# Reading a minibinder against TusC, side chain by side chain

Our target is the sulfurtransferase complex subunit TusC: MKNIAVIFNHPPHGTSCGRETLDLALALSDINQISVFFINSGVINLLKNQQPDKILMRDYISTFSMLSLYDITNVYVCADALLALNITASELVIDAQAMTKIEMAKLLSKHDAIINI

We start from this 71-residue minibinder: SKEERLRRFLERFLERAETSPHGEAFEAIGRWLLRMLDGDENAEALARVVREEDFASGKLDPRYKVYVYNN

The two are predicted to dock like this:
């Protein structure tokens, strides 16, 4: 049992990186305590109003809502990234705690491992 | 067992890394996680030292860094 932070720092389209990172977080949650952090363009993965004609994007959105089903309740989003992209917390598909970049760095330092792809 | 299930997932995860744009990072992370699952004390000790130094120095920038815990 380890405390593991998993970081999402890429948008939901253009790569499979976000899906692979999410699958890894879900698999690790079986025997570890997982906390999830959305930074930079990674915050776009959580937007409610995404383009519905992108079937892979809809699959990503519904998969992120599964975090609570795997008992992953520590979900954080970078407030600086939300501000830069003009996104409010109410536009996100899940309840994520907004934190500044400095607050995130301090919280991340308390984990046994940090996975940032 | 839960550990065997995670091991099988990590083995498949490493196979997919060969076709991923982030394949080197995926491979490093997957191999590190397999060593941790096997109880490799050196992997665990190295991971803690590298992680703490990065945060203490204030160099953590999640946008462009892969924190790979190396043996």
């Amino acid at each position: 049992m380890k405390n593991i932070a998993v970081i999402f720092n890429h948008p939901p389209h253009g790569t499979s990186c976000g899906r692979e990172t999410l699958d890894l977080a879900l698999a690790l949650s079986d025997i570890n305590q997982i906390s999830v952090f959305f930074i930079n363009s990674g915050v776009i993965n959580l937007l409610k109003n995404q383009q519905p004609d992108k079937i892979l994007m809809r699959d990503y959105i519904s998969t992120f809502s599964m975090l609570s089903l795997y008992d992953i309740t520590n979900v954080y989003v970078c407030a600086d990234a939300l501000l830069a992209l003009n996104i409010t917390a109410s536009e996100l598909v899940i309840d994520a705690q907004a934190m500044t970049k400095i607050e995130m760095a301090k919280l991340l330092s308390k984990h046994d491992a940090i996975i940032n792809i | 067992s839960k550990e065997e299930r995670l091991r099988r997932f990590l083995e498949r995860f490493l196979e997919r890394a060969e076709t991923s744009p982030h394949g080197e990072a995926f491979e490093a992370i997957g191999r590190w996680l397999l060593r941790m699952l096997d109880g490799d004390e050196n992997a665990e000790a190295l991971a803690r030292v590298v992680r703490e130094e990065d945060f203490a120095s204030g160099k953590l920038d999640p946008r462009y860094k892969v924190y790979v815990y190396n043996n």

Every structure and outcome here is a computed prediction, and none has been checked by experiment.

## 1. R16M

We begin on helix 1, where R16 lies against the target's E20 and forms a salt bridge with it. With methionine there, computed binding stays about level. M16 still touches E20 without the charge pairing, which suggests that this bridge adds little. The starting design remains the current lead.

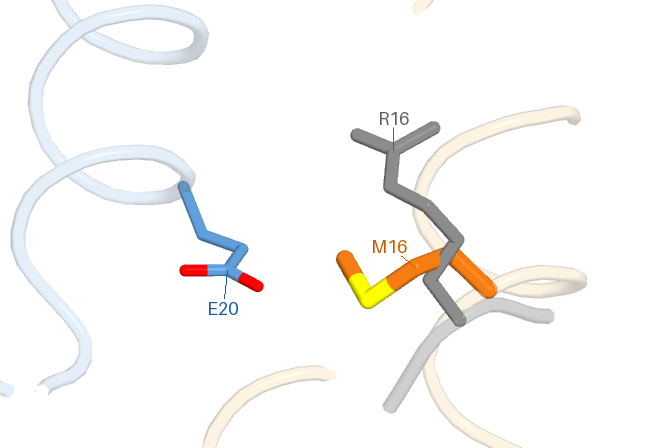
R16M beside E20, with the old side chain in gray, the new one in orange and the target in blue. Throughout, dashed lines are the polar contacts of just the one model drawn; the text follows the consensus of the predictions, so the two can differ.

## 2. L6V

L6, also on helix 1, nestles among the target's A27, L28 and I31. Shortening it to valine is expected to hurt. V6 reaches only I31, and the binder's F13 loses touch with target L24. Valine is probably too short to span this hydrophobic patch, so leucine stays.

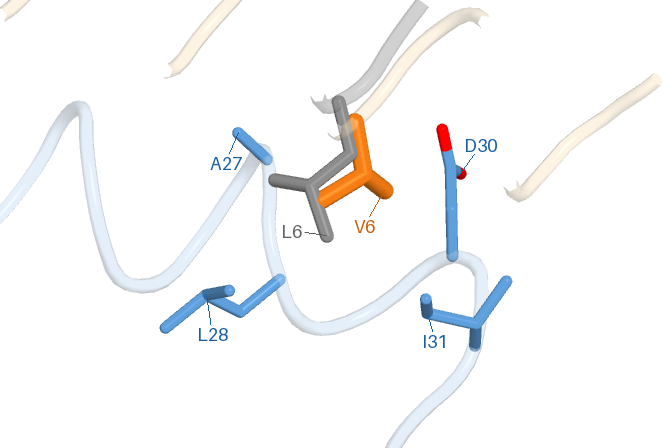
L6V with target residues A27, L28, D30 and I31.

## 3. F26M

Now to helix 2, where F26 meets the target's C17, E20 and I117. It becomes methionine, and computed binding goes up sharply, making this mutant the current lead.

M26 keeps E20 and I117 but gives up C17. Meanwhile, binder F13 reaches target I117, and binder H22 gains a hydrogen bond to target T15. A flexible side chain may fit here more easily than a rigid ring, letting its neighbours settle.

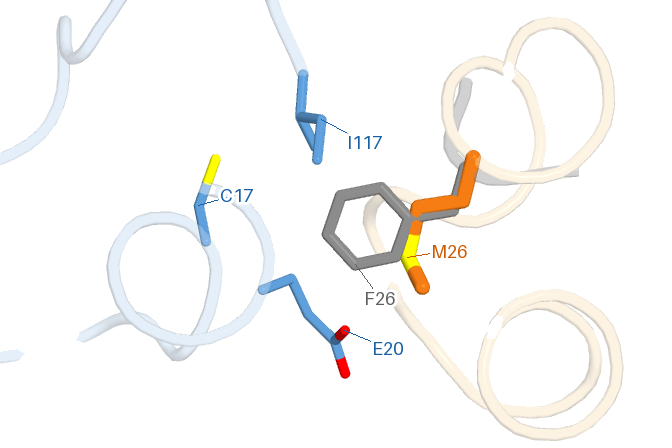
F26M among the target's C17, E20 and I117.

## 4. V50Y and K65G

Two loop residues change together. V50 has no lasting contact with the target, while K65 makes a backbone hydrogen bond to target N116. The result is a predicted gain, and both edits carry forward.

Y50 hydrogen-bonds to the backbone of target A105 and lies against A105, L108, S109 and I114. Binder F55 adds the target's I39, K101 and M104, and G65 keeps the backbone bond. The tyrosine looks like the main contributor, though we cannot separate it from the glycine.

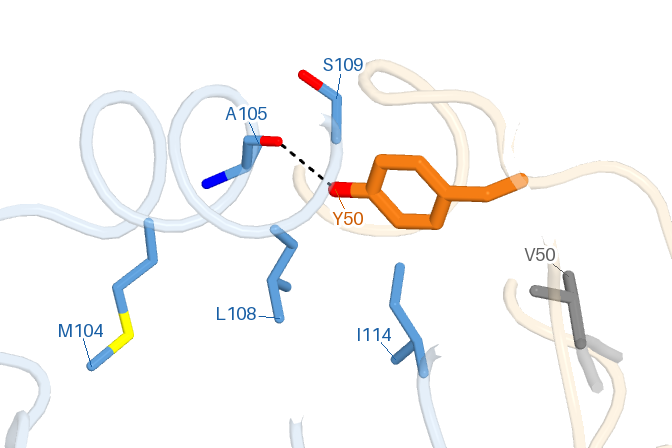
V50Y near target M104, A105, L108, S109 and I114, with the old binder overlaid on the new pose.

## 5. A25R

A25 on helix 2 only grazes the target's N116 and I117. With arginine in its place, computed binding goes down, so alanine stays. R25 contacts I117 and hydrogen-bonds to its backbone, but binder H22 loses its own contact with I117. Perhaps the larger residue crowds this corner. An extra hydrogen bond does not guarantee an improvement.

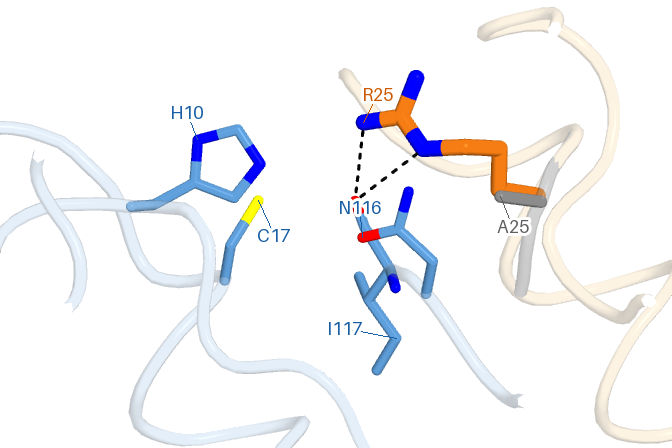
A25R with the target's H10, C17, N116 and I117.

## 6. A25L and Y50R

The same alanine now becomes leucine, while Y50, seated on target A105, L108, S109 and I114, becomes arginine. Together they bring a predicted loss, and neither is kept.

L25 touches target I117, but R50 finds no stable partner, and binder F55 loses the target's I39, K101 and M104. Removing the tyrosine plausibly loosens that whole patch, although bulk at position 25 may also cost something.

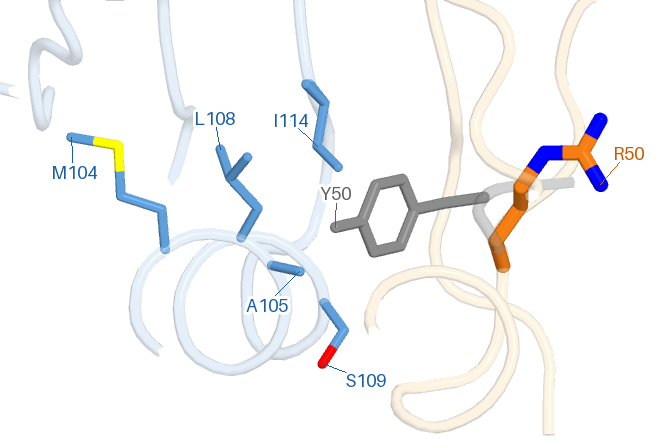
Y50R beside target M104, A105, L108, S109 and I114.

## 7. M36D

M36 on helix 2 just brushes the target's K2. Changing it to aspartate leaves computed binding much as it was. D36 forms a salt bridge with that lysine, and binder L33 picks up target I115. The charge pair may only repay the cost of shedding water. The current lead keeps methionine.

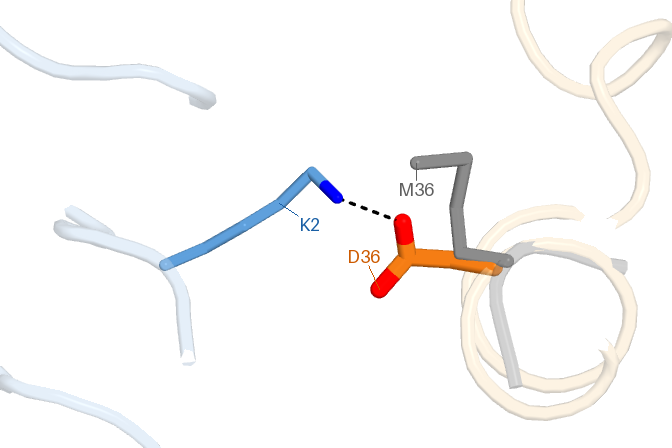
M36D next to the target's K2.

## 8. V68E

The loop residue V68 rests on target A113. A glutamate here is expected to hurt, and the edit is dropped. E68 holds no consistent contact with the target, so the likely explanation is that a small nonpolar contact has been traded for a charge with no partner.

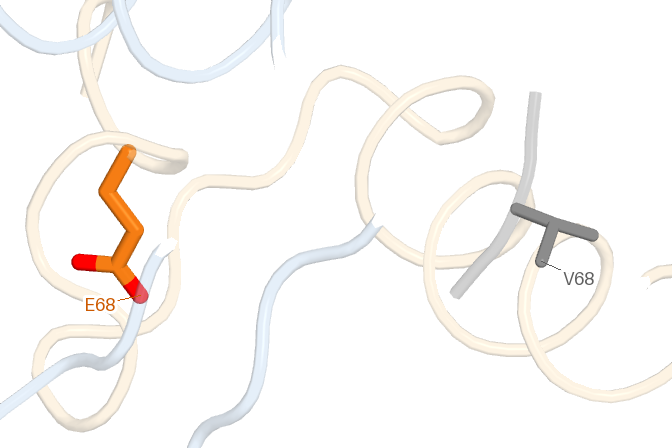
V68E with the old binder overlaid on the new pose and no target residue near enough to draw.

## 9. L6Y and Y50V

L6, against target A27, L28 and I31, becomes tyrosine, and Y50, on the patch around target L108, returns to valine. Computed binding goes down, and the current lead stands.

Y6 keeps leucine's partners, though the binder's K2 loses target D30 and I31. V50 makes no lasting contact, and binder F55 loses target I39. This again points toward Y50, but either edit could be responsible.

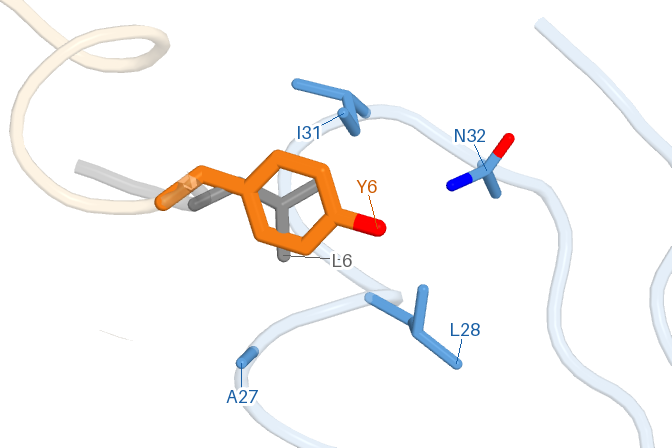
L6Y with target A27, L28, I31 and N32.

## 10. F55L

On helix 3, F55 reaches across the target's I39, K101, M104, A105 and L108. Leucine in its place gives a predicted loss. L55 retains only L108, and binder V68 slips off target A113. Being hydrophobic is apparently not enough here, as the site seems to need the breadth of the ring. We keep F55.

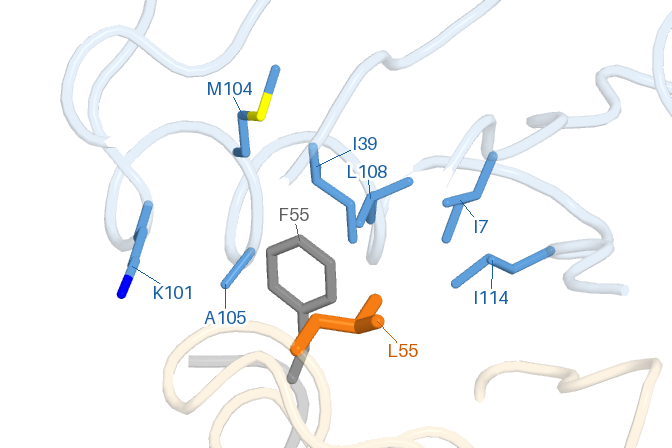
F55L amid target residues including I39, K101, M104, A105 and L108.

## 11. K2H and L33M

The binder's K2 on helix 1 leans on target D30 and I31, and its L33 on helix 2 touches target L28. With histidine and methionine, respectively, we see no clear predicted change.

H2 keeps the same partners, while M33 extends to target L24 and I115. The contacts don't explain why that wider reach brings no benefit. Neither edit carries forward.

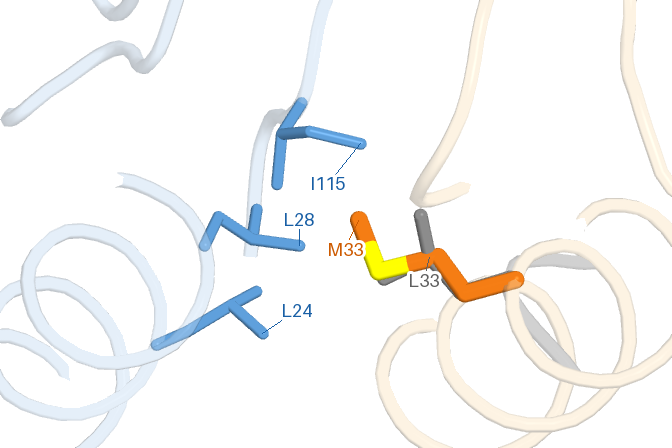
L33M facing the target's L24, L28 and I115.

## 12. E52Q and F55I

Both edits fall on helix 3. E52 touches target A105 and K106 and hydrogen-bonds to S109, while F55 covers the patch around target M104. The pair is expected to hurt and is set aside.

Q52 touches S109 without the hydrogen bond, and I55 meets only target I114. Binder Y50 also loses much of its hold. Given the result with leucine, the missing ring is a likely cause, though Q52 may contribute.

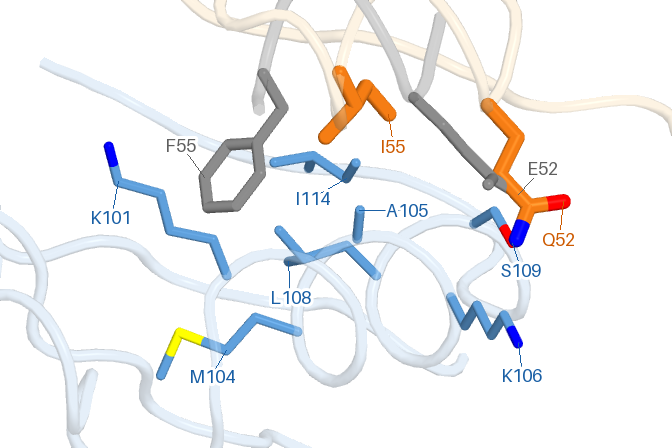
F55I and E52Q with target K101, M104, A105, K106, L108, S109 and I114.

## 13. F13L

Back on helix 1, F13 contacts the target's L24 and I117. When it becomes leucine, computed binding holds about steady. L13 merely skims target E20, so the ring's contacts seem dispensable in a way that those of binder F55 are not. The current lead is unchanged.

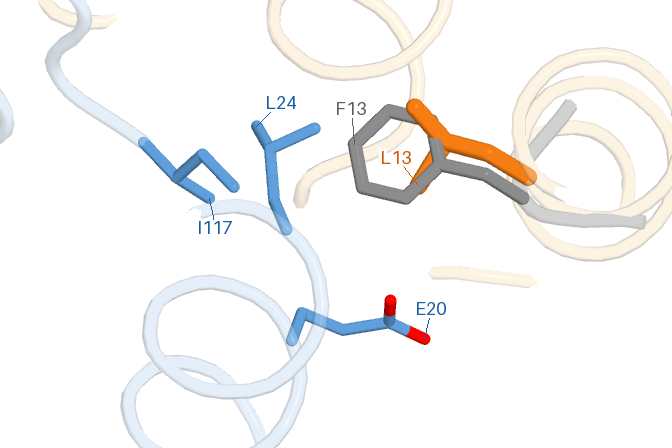
F13L near target E20, L24 and I117.

## 14. L33V

L33, the helix 2 residue against target L28, now shrinks to valine. The predicted effect is neutral. V33 still reaches L28, and binder I29 gains target L24. This position appears to accept nonpolar side chains of several sizes, and leucine stays.

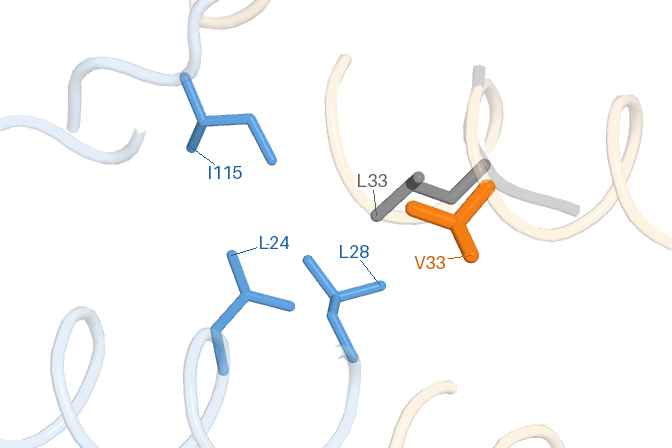
L33V with the target's L24, L28 and I115.

## 15. Y64N and Y67M

Here two loop tyrosines change. Y64 sits at the edge of target N116, and Y67 shares a backbone hydrogen bond with target I114. Computed binding goes down, so both tyrosines remain.

N64 is still marginal, while M67 keeps the bond and also lies against I114. Binder P62 gains a backbone hydrogen bond to target N116, and binder F55 loses target K101. These mixed changes offer no clear explanation.

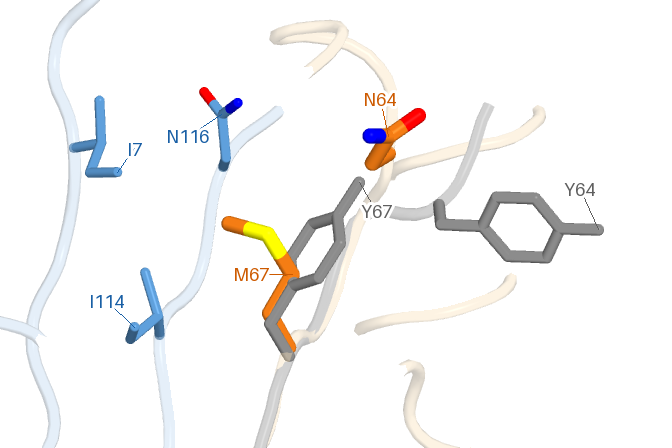
Y67M and Y64N beside target I7, I114 and N116.

## 16. R5W

R5 on helix 1 forms a salt bridge with target D30. Tryptophan here is expected neither to help nor to hurt. W5 has no persistent target contact, so this bridge, perhaps because it is exposed to water, seems to matter little. The current lead keeps arginine.

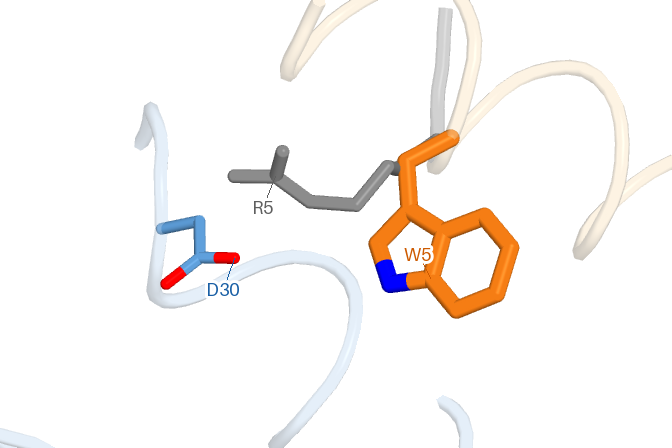
R5W next to target D30.

## 17. L10Y and V66I

L10 on helix 1 lightly touches target L24, and the loop residue V66 grazes target A113 and I114. With both edits, computed binding hardly moves.

Y10 meets target L28 just as binder L6 loses it, and I66 remains peripheral. One contact may simply be replacing another. Neither edit is retained.

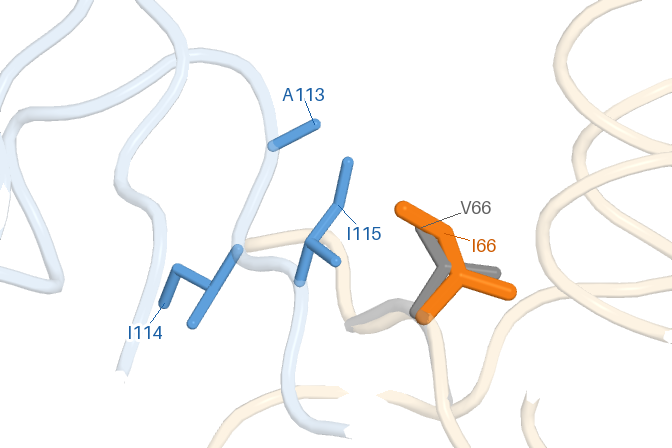
V66I along target A113, I114 and I115.

## 18. I29A and W32F

Two helix 2 side chains get smaller: I29, which touches target I115 and I117, and W32, which rests on target A113. We get a predicted gain, and this mutant becomes the current lead.

A29 keeps only I115, and F32 keeps A113. Binder L33 adds target L24 and I115, while binder H22 trades target I117 for a hydrogen bond to T15. Less bulk may let the helix seat better, but we cannot credit either edit alone.

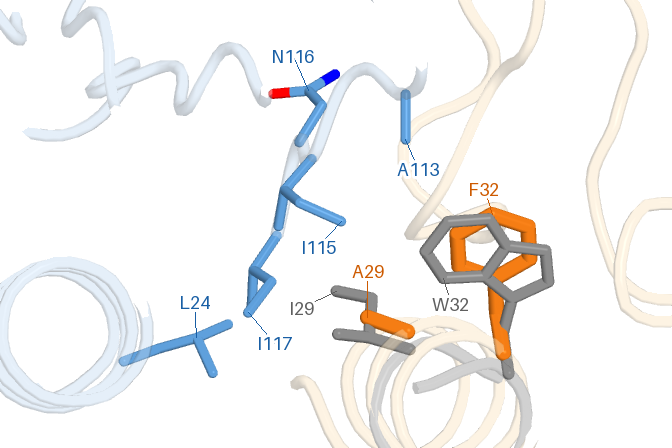
I29A and W32F with target L24, A113, I115, N116 and I117.

## 19. Y50W and Y67F

In the loops, Y50 bonds to the backbone of target A105 and touches A105, L108, S109 and I114, while Y67 pairs with the backbone of I114. Exchanging them for other aromatics sends computed binding down, and both edits are dropped.

W50 keeps the other partners but loses A105, hydrogen bond included, whereas F67 preserves its backbone pairing. The missing hydroxyl at position 50 is the likelier cause, though it is not tested alone.

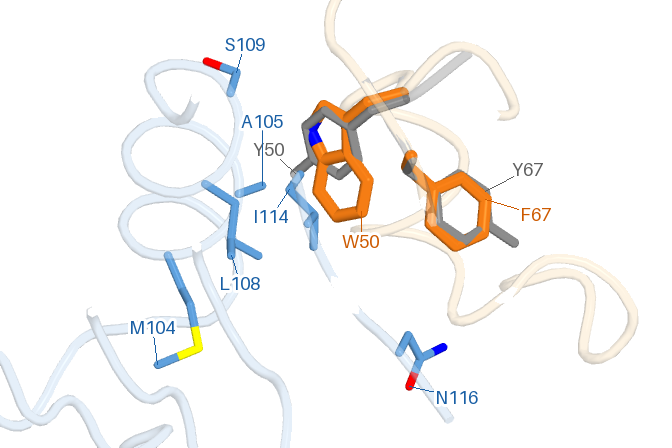
Y50W and Y67F near target M104, A105, L108, S109, I114 and N116.

## What TusC asks of a binder

The best design overall carries F26M, I29A, W32F, V50Y and K65G. It shows a large predicted gain over the start, and its interface is modelled with confidence.

Here is its sequence: SKEERLRRFLERFLERAETSPHGEAMEAAGRFLLRMLDGDENAEALARVYREEDFASGKLDPRYGVYVYNN

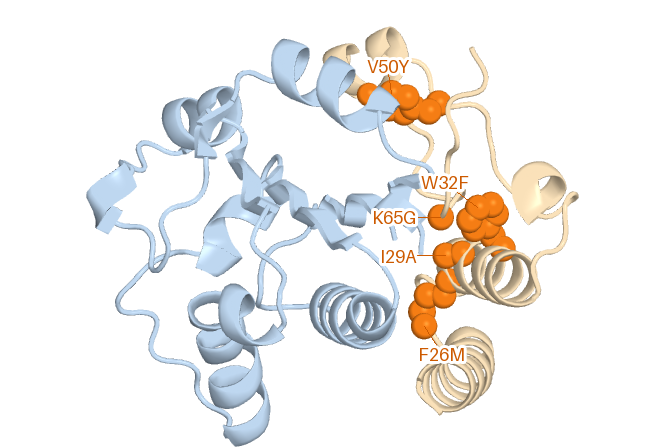
The final complex, with the target in pale blue, the binder in pale orange and the side chains that differ from the start as orange spheres.

The predictions favor two aromatics on the target surface around A105 and L108: a broad phenylalanine at binder position 55, and a tyrosine at 50 that supplies both a ring and a hydrogen bond. Every mutant that removes Y50 shows a predicted loss, although each carries a second edit.

On helix 2, they favor modest bulk. Flexible methionine at 26 has the clearest support, alongside alanine at 25 and the pairing of A29 with F32. Elsewhere, leucine at 6 spans the target's A27, L28 and I31, and binder positions 65 and 67 pair with target N116 and I114 through their backbones. Binder positions 13 and 33 tolerate the nonpolar swaps tried, and salt bridges from 5, 16 and 36 make little predicted difference.

What the predictions disfavor is shortening L6 to valine, putting arginine at 25 or glutamate at 68, replacing Y64 and Y67 together with asparagine and methionine, and giving up either Y50 or the ring of F55.